Designing a nanobody against archaeal TATA-box-binding protein

How does a binder cover a greasy surface that is bordered by charges? The site on this archaeal TATA-box-binding protein combines strands carrying leucine, isoleucine and phenylalanine with loops carrying glutamate and lysine. A nanobody (VHH) has to shield the nonpolar side chains from water without leaving polar groups buried and unpaired. All structures and outcomes here are a prediction model's reading of the interface, and none comes from an experiment.

Target sequence, possibly one domain of the protein: MKRINFRIENIVASANLGMELDLYTLGKKLANVEYEPEQFPGAILKLRNPRASLLLFKNGKIICTGCRTEKEVRKAINQAVAILRKAQKK

Starting nanobody: QVQLQESGGGLVQAGGSLRLSCTASGRISSIFAVGWFRQAPGKEREFVATVNLIVDTTDYADSVKGRFTISRDNAKNTVYLQMNSLKPEDTAVYYCAAKLIRNILSLGRWDYWGQGTQVTVSS

Here is the predicted structure of the unmutated complex.
């Protein structure tokens, strides 16, 4: 069989962060979070390294997109957890 | 190309219940979320409820929380809106809409819309 080369252009991954998210507060505190609940009940967190966008739901489920490798997905999710936990501290 | 068909609307007295259905056909594998919206005469269309088909999360407008429940039957490619404890202010045309995966990051973009089903709640 002839080898067919391919390239992963985008990975869409879901995860459960195991924590509730206060999307209103996150959107107010974080410049890289977009939240428009009258249009859609999720918020978007944008990351630069790796370049990724994460759709956040209030129950802690997320969808990570924009990564091209599993390693980048893991890095993006770990980064998001750190950012979100810091932003939600009292 | 996705087609959405609503059904289940009608006339009901205040305090009553209705269940709306939204059946999807066409290239449905690309659908990321399904939402219900409503538009009363003279008002802007407003969000009612949504279900995400990847992570199974649901959400509701504050005005319907506790009274409306969104659910789905994947075998039938159908999303339901169970509307309980209906009030006259729930009177509107109800639309289902589909959001495609490719537009996941455009929060306000809903790519396909049904034709709507009338719900009238009499006092």
């Amino acid at each position: 069989m002839k080898r067919i080369n391919f390239r992963i252009e985008n990975i869409v991954a879901s995860a459960n962060l195991g924590m509730e998210l206060d999307l209103y507060t996150l959107g107010k505190k974080l410049a890289n979070v977009e939240y428009e609940p009258e249009q859609f009940p999720g918020a978007i967190l944008k990351l630069r390294n790796p370049r990724a966008s994460l759709l956040l739901f209030k129950n802690g489920k997320i969808i990570c997109t924009g990564c091209r490798t599993e390693k980048e997905v893991r890095k993006a999710i770990n980064q998001a957890v750190a950012i979100l936990r810091k932003a939600q501290k009292k | 190309q996705v087609q959405l068909q609503e059904s289940g609307g009608g006339l009901v007295q205040a305090g009553g219940s209705l269940r709306l259905s939204c059946t999807a056909s066409g290239r449905i594998s690309s659908i990321f979320a399904v939402g219900w919206f409503r538009q009363a005469p003279g008002k802007e269309r407003e969000f009612v409820a949504t279900v995400n088909l990847i992570v199974d999360t649901t959400d509701y407008a504050d005005s319907v929380k506790g009274r409306f429940t969104i659910s789905r039957d994947n075998a039938k490619n159908t999303v339901y809106l169970q509307m309980n404890s209906l009030k006259p202010e729930d009177t509107a045309v109800y639309y289902c809409a589909a959001k495609l995966i490719r537009n996941i990051l455009s929060l306000g973009r809903w790519d396909y819309w049904g034709q709507g089903t009338q719900v009238t709640v009499s006092s």

Residues are numbered sequentially along each chain, without an antibody numbering scheme. Every replacement is in the binder, and each variant is built on and compared with the working design, the best one so far.

Variant 1. What does L107T do in CDR3, where the binder's Leu107 lies against the target's Glu34, Glu36, Phe40 and Ile44? Prediction: The variant ranks worse, and the model cannot place it reliably on the target. Threonine is shorter and more polar, so it probably covers less of Phe40 and Ile44.

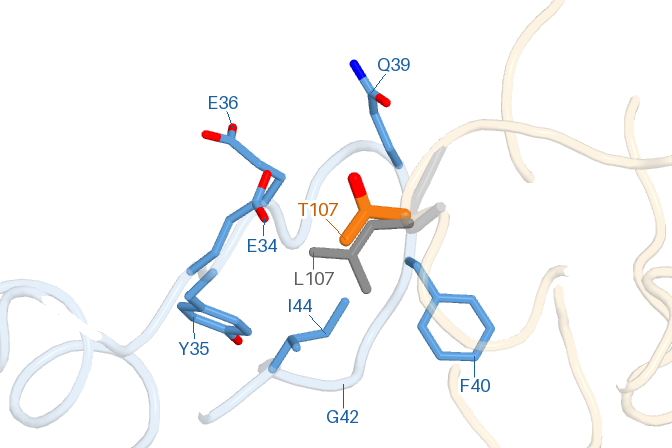
L107T near the target's Glu34, Glu36, Phe40 and Ile44, with the old side chain in gray, the new one in orange and target residues in blue. Here and below, any dashes link polar atoms that lie close in one sampled model; the description keeps to bonds found in a majority of the models.

Variant 2. The binder's Val55, in CDR2, touches the target's Phe57, Lys61 and Ile63 and makes a backbone hydrogen bond to Lys61. How does V55Y fare? Prediction: It is less likely to bind, by the model, and its position is uncertain. A tyrosine ring may be too bulky where the backbone comes so close to the target.

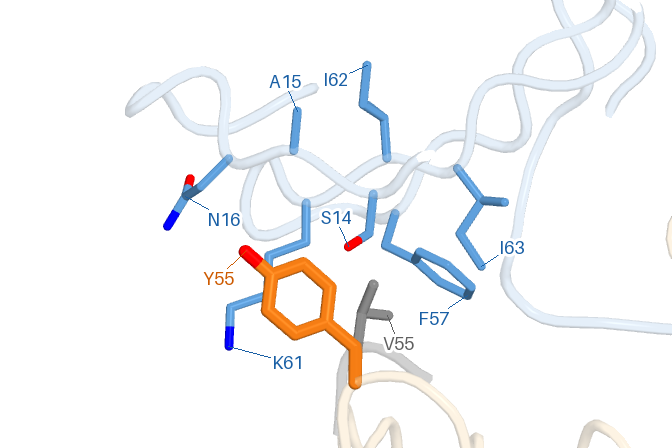
V55Y with the target's Phe57, Lys61 and Ile63.

Variant 3. What happens with L107P, which puts proline in place of the binder leucine that meets the target's Glu34, Glu36, Phe40 and Ile44? Prediction: The ranking falls, and no dependable complex emerges. Proline is largely nonpolar, but it lacks leucine's reach and constrains the backbone, which may also distort CDR3.

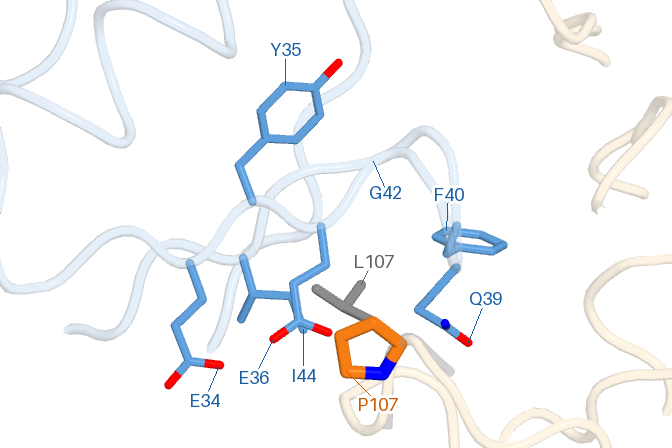
L107P beside the target's Glu34, Glu36, Phe40 and Ile44.

Variant 4. In CDR3, the binder's Trp110 rests on the target's Phe40 and hydrogen-bonds to the backbone of its Gln39. What follows from W110M? Prediction: This variant ranks worse, with no clear docking arrangement. Methionine has neither the broad ring system nor the side-chain NH of tryptophan, so it probably cannot fill both roles.

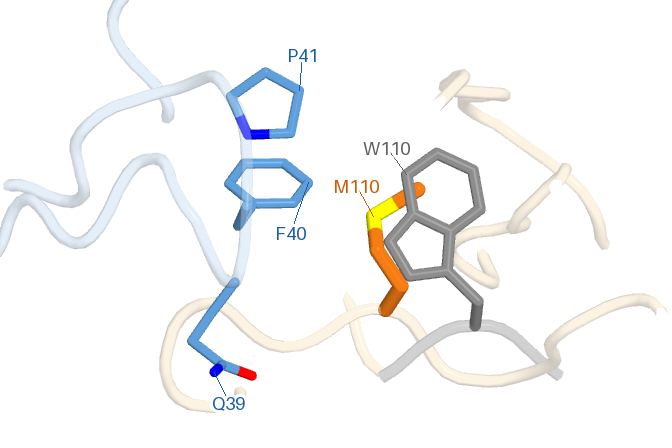
W110M with the target's Gln39, Phe40 and Pro41.

Variant 5. How does F32W affect CDR1, where the binder's Phe32 contacts the target's Leu55 and Ile63? Prediction: Binding becomes less likely, by the model, which does not settle on a placement. Both side chains are aromatic, so the likely difficulty is fitting the larger indole against these strand residues.

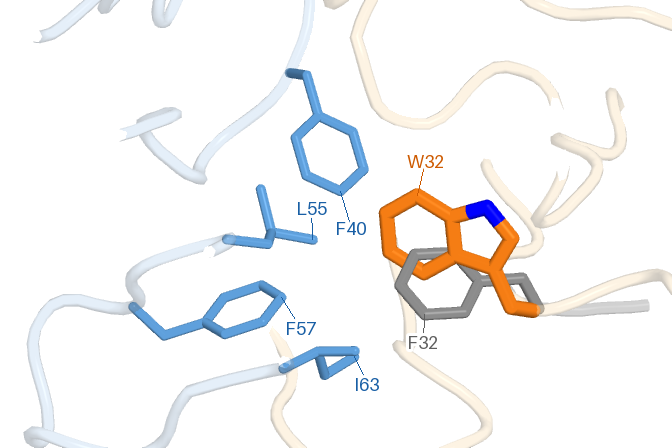
F32W among the target's Phe40, Leu55, Phe57 and Ile63.

Variant 6. The binder's Lys99, in CDR3, leans on the target's Phe40. What is the effect of reversing its charge with K99D? Prediction: The variant ranks far worse, and its binding geometry is unresolved. Lysine can lay a long carbon chain against an aromatic ring, whereas aspartate is short and costly to take out of water. A negative charge may also be unwelcome near this glutamate-rich target loop.

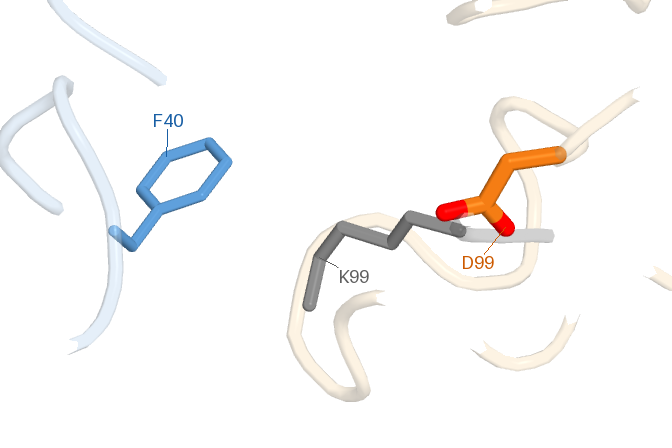
K99D next to the target's Phe40.

Variant 7. What about L107V, a smaller hydrocarbon where the binder's leucine touches the target's Glu34, Glu36, Phe40 and Ile44? Prediction: By the model, it is less likely to bind, and it has no trustworthy fit. Valine adds no polar group, yet it shares the outcome of threonine and proline, which suggests that length and shape matter here as well as greasiness.

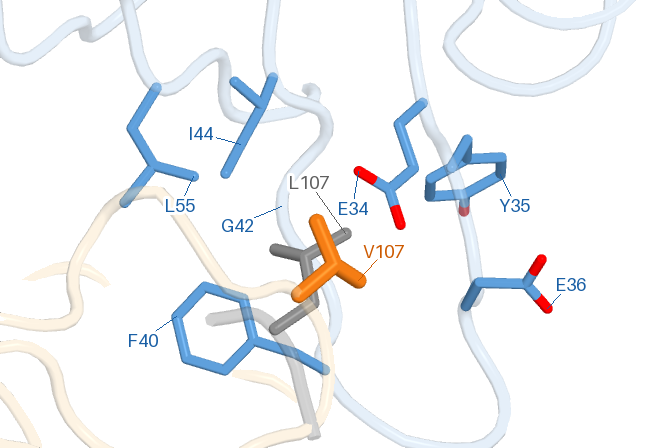
L107V with the target's Glu34, Glu36, Phe40 and Ile44.

Variant 8. The binder's Ile54, in CDR2, sits against the target's Ile63. How does I54Q compare? Prediction: It ranks worse, and the model is unsure how the chains meet. Glutamine probably brings its amide up to a hydrocarbon surface that cannot replace its hydrogen bonds to water.

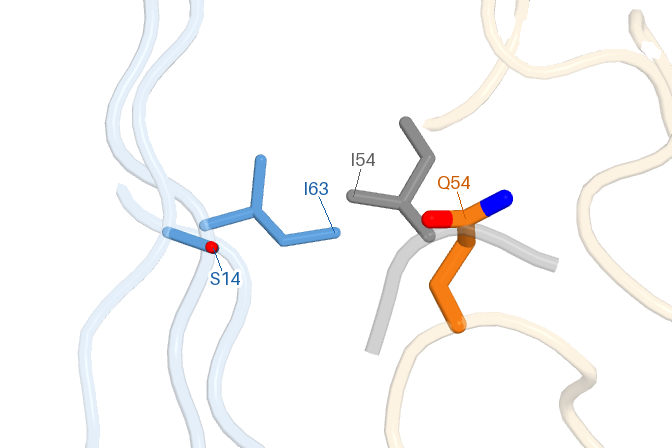
I54Q near the target's Ser14 and Ile63.

Variant 9. The binder's Asp59, in CDR2, touches the target's Pro41 and forms a salt bridge with its Lys58. What does D59I bring? Prediction: The result is a worse ranking, without a reliable placement. Isoleucine could suit the proline but cannot pair with the lysine, so the lost negative charge is a plausible cause.

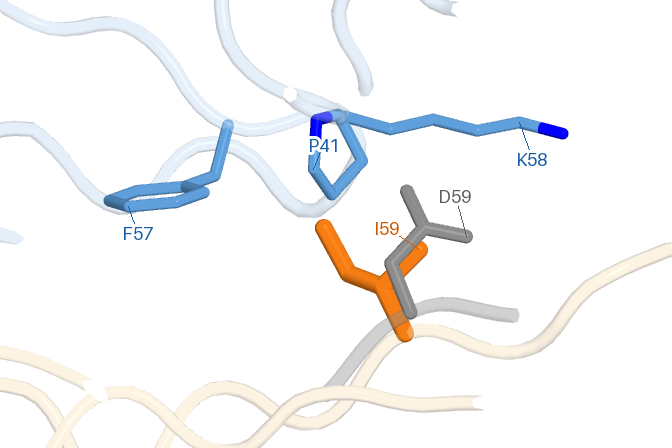
D59I with the target's Pro41, Phe57 and Lys58.

Variant 10. How does L107H behave, setting an imidazole where the binder's leucine meets the target's Glu34, Glu36, Phe40 and Ile44? Prediction: The model finds it less likely to bind and cannot dock it with confidence. Histidine could in principle hydrogen-bond to a glutamate, but its flat, polar ring seems a poor substitute. Taken together, the replacements here point to a need for both leucine's reach and its nonpolar character.

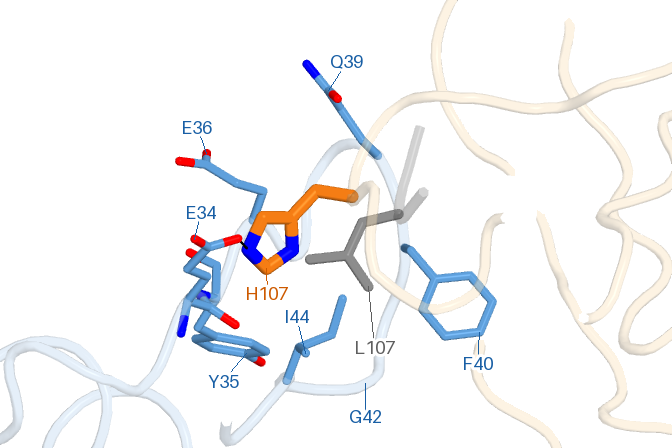
L107H beside the target's Glu34, Glu36, Phe40 and Ile44.

Variant 11. In CDR3, the binder's Ile104 contacts the target's Leu55 and Ile63. What comes of I104M? Prediction: The variant ranks better and becomes the working design. Met104 reaches the target's Val12 and Thr65 instead, and the binder's Asp59 gains side-by-side contact with the target's Lys58. A longer, unbranched chain can probably follow the strand surface to spots that isoleucine misses.

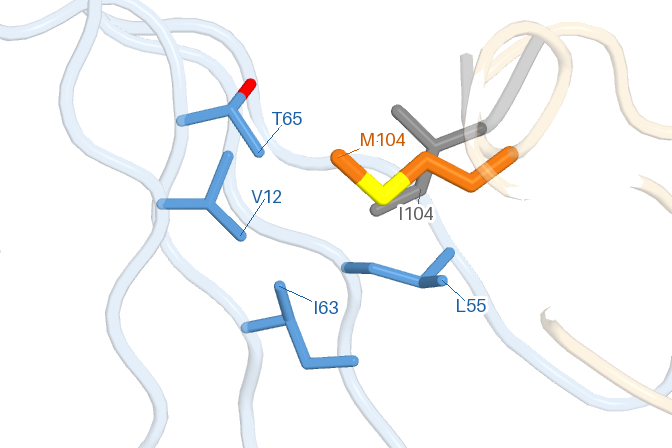
I104M among the target's Val12, Leu55, Ile63 and Thr65.

Variant 12. What does V55I change, given that the binder's Val55 lies on the target's Phe57, Lys61 and Ile63, with a backbone hydrogen bond to Lys61? Prediction: This one is more likely to bind, by the model, and is carried forward. Ile55 keeps all those interactions. Nearby, the binder's Met104 gains the target's Ile63, while the binder's Ile54 loses it and the binder's Asn52 and Thr57 ease away from the target's Phe57. One extra carbon may fill the space more snugly where a tyrosine ring seems too much.

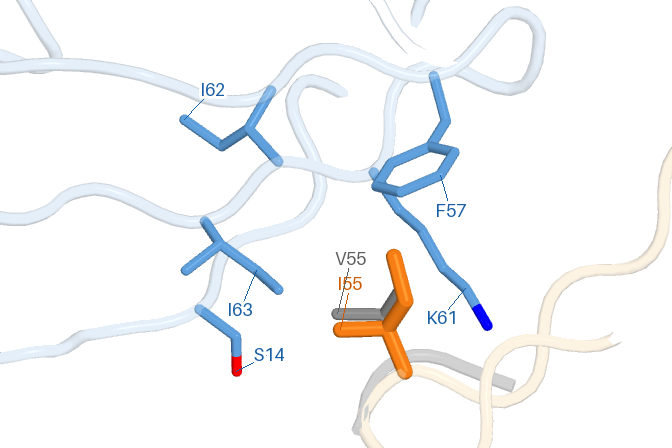
V55I with the target's Phe57, Lys61 and Ile63.

Variant 13. The binder's Thr50, in CDR2, rests against the target's Pro41. What happens when T50S removes its methyl group? Prediction: The ranking improves, so Ser50 joins the working design. Serine only grazes Pro41, and the contacts do not explain the gain. The smaller side chain might leave neighbors more room to settle.

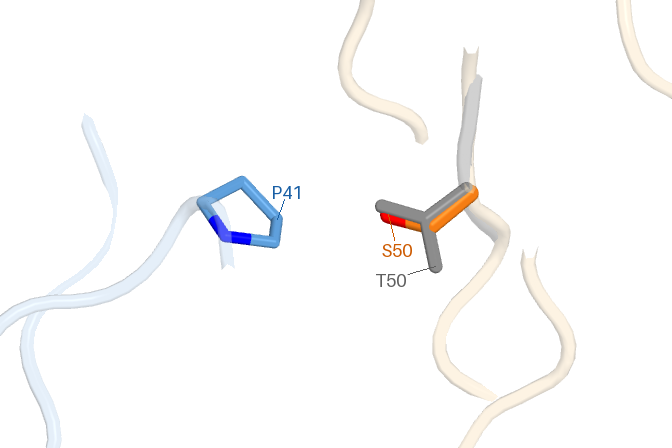
T50S next to the target's Pro41.

Variant 14. In the working design, the binder's Asp59 touches the target's Pro41. How does D59R turn out? Prediction: It ranks far worse, with no credible arrangement of the complex. Arginine puts a bulky positive group near the target's Lys58, which already has the binder's Lys65 close by. Repulsion is a likely contributor, and the isoleucine result also fits a preference for negative charge here.

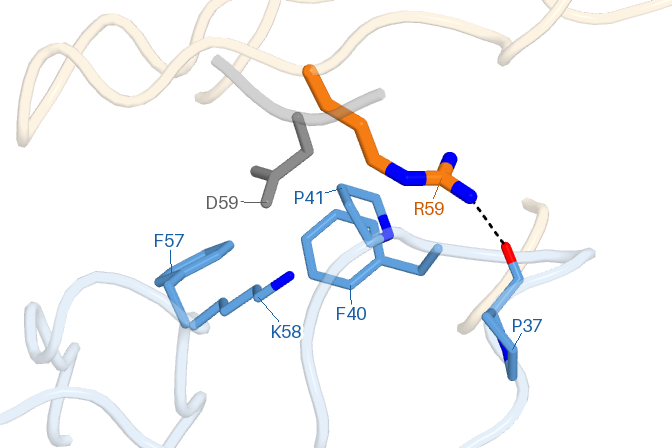
D59R near the target's Pro41, Phe57 and Lys58.

Variant 15. The binder's Asn52, in CDR2, now makes only glancing contact with the target's Phe57. What is the effect of N52I? Prediction: The model rates binding as more likely, and this becomes the working design. Ile52 meets both Phe40 and Phe57 of the target, and the binder's Ile54 regains the target's Ile63. A branched hydrocarbon probably suits the space beside these rings better than an amide does.

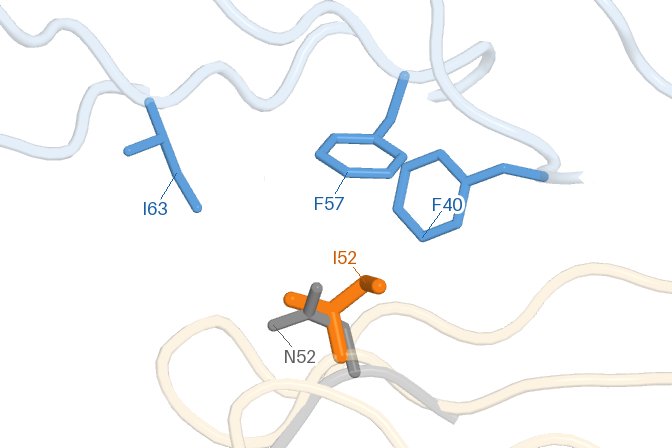
N52I with the target's Phe40, Phe57 and Ile63.

Variant 16. What does W110Y do, exchanging the binder tryptophan that covers the target's Phe40 and hydrogen-bonds to its Gln39 backbone for another aromatic residue? Prediction: The variant ranks worse. Tyr110 just brushes Gln39 and Phe40 and lacks the hydrogen bond, although the binder's Leu105 picks up the target's Thr65. Together with the methionine result, this suggests that the indole's size and the placement of its NH are what suit this loop.

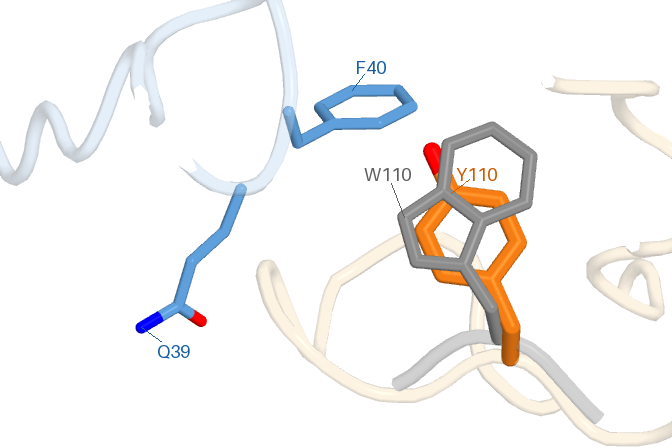
W110Y beside the target's Gln39 and Phe40.

Variant 17. The binder's Thr57, in CDR2, now touches the target's Phe57 and hydrogen-bonds to the target's Asn59. Where does T57Y lead? Prediction: It is less likely to bind, by the model. Tyr57 lies against both residues but makes no such hydrogen bond, and the binder's Phe47 loses the target's Pro41. The binder's Phe32 gains the target's Phe40, its Leu105 gains Thr65, and its Asp59 forms a salt bridge with Lys58. These additions apparently do not offset the losses.

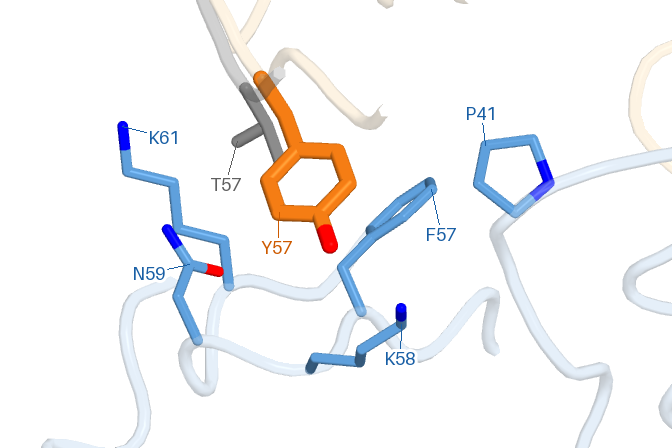
T57Y with the target's Pro41, Phe57, Lys58 and Asn59.

Variant 18. In CDR3, the binder's Gly108 now only skims the target's Gln39. What follows when G108D gives it a side chain? Prediction: The ranking is essentially unchanged, and the working design keeps glycine. Asp108 does rest against Gln39, but any benefit may be canceled by the cost of a charge near an acidic loop.

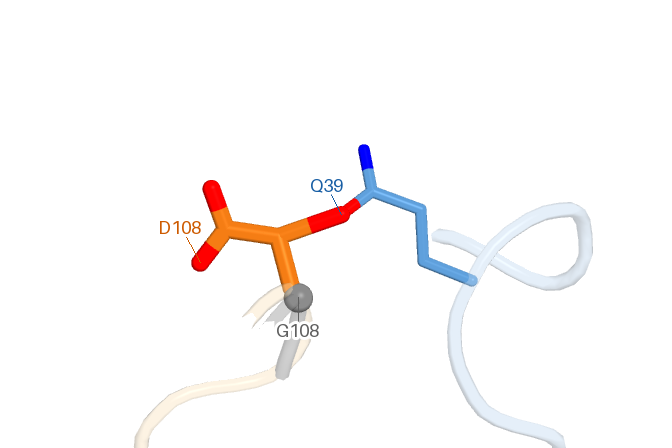
G108D next to the target's Gln39.

The best design carries T50S+N52I+V55I+I104M. It ranks far better than the starting nanobody, and its predicted interface is confident.

Final nanobody: QVQLQESGGGLVQAGGSLRLSCTASGRISSIFAVGWFRQAPGKEREFVASVILIIDTTDYADSVKGRFTISRDNAKNTVYLQMNSLKPEDTAVYYCAAKLIRNMLSLGRWDYWGQGTQVTVSS

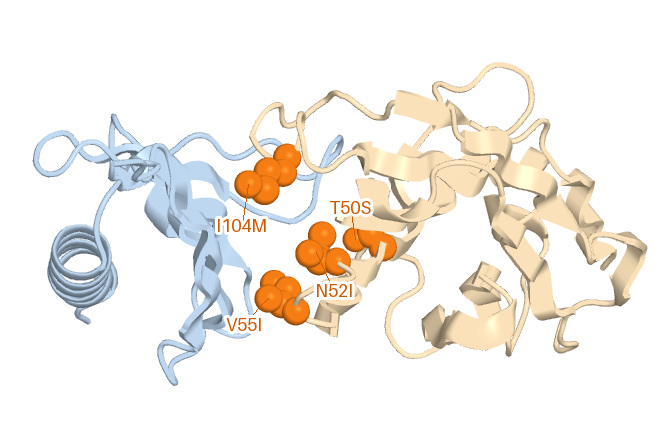
The whole final complex, with the target in pale blue, the binder in pale orange and side chains that differ from the start as orange spheres.

What does this target want from a binder? The predictions favor closely fitted nonpolar side chains over its strands and exposed phenylalanines. On the binder, that means isoleucines at 52, 54 and 55 to cover the target's Phe40, Phe57 and Ile63, with the backbone at 55 hydrogen-bonded to the target's Lys61. It also means Phe32 against the target's Leu55 and Ile63, and a flexible Met104 reaching the target's Val12, Leu55 and Thr65. The binder's Leu105 and framework Phe47 add contacts, though neither is varied here.

Around the target loop from Glu34 to Pro41, the model prefers a full-length leucine at binder position 107, the long chain of lysine at 99 and tryptophan at 110, with its hydrogen bond to the target's Gln39 backbone. Elsewhere it favors small polar binder residues: Ser50, Thr57 bonded to the target's Asn59, and a negatively charged Asp59 near the target's Lys58.

The predictions argue against larger rings at binder positions 32, 55 and 57, shorter or polar residues at 107, an amide at 54 and smaller substitutes for Trp110. Above all, they disfavor the charge reversals at 99 and 59.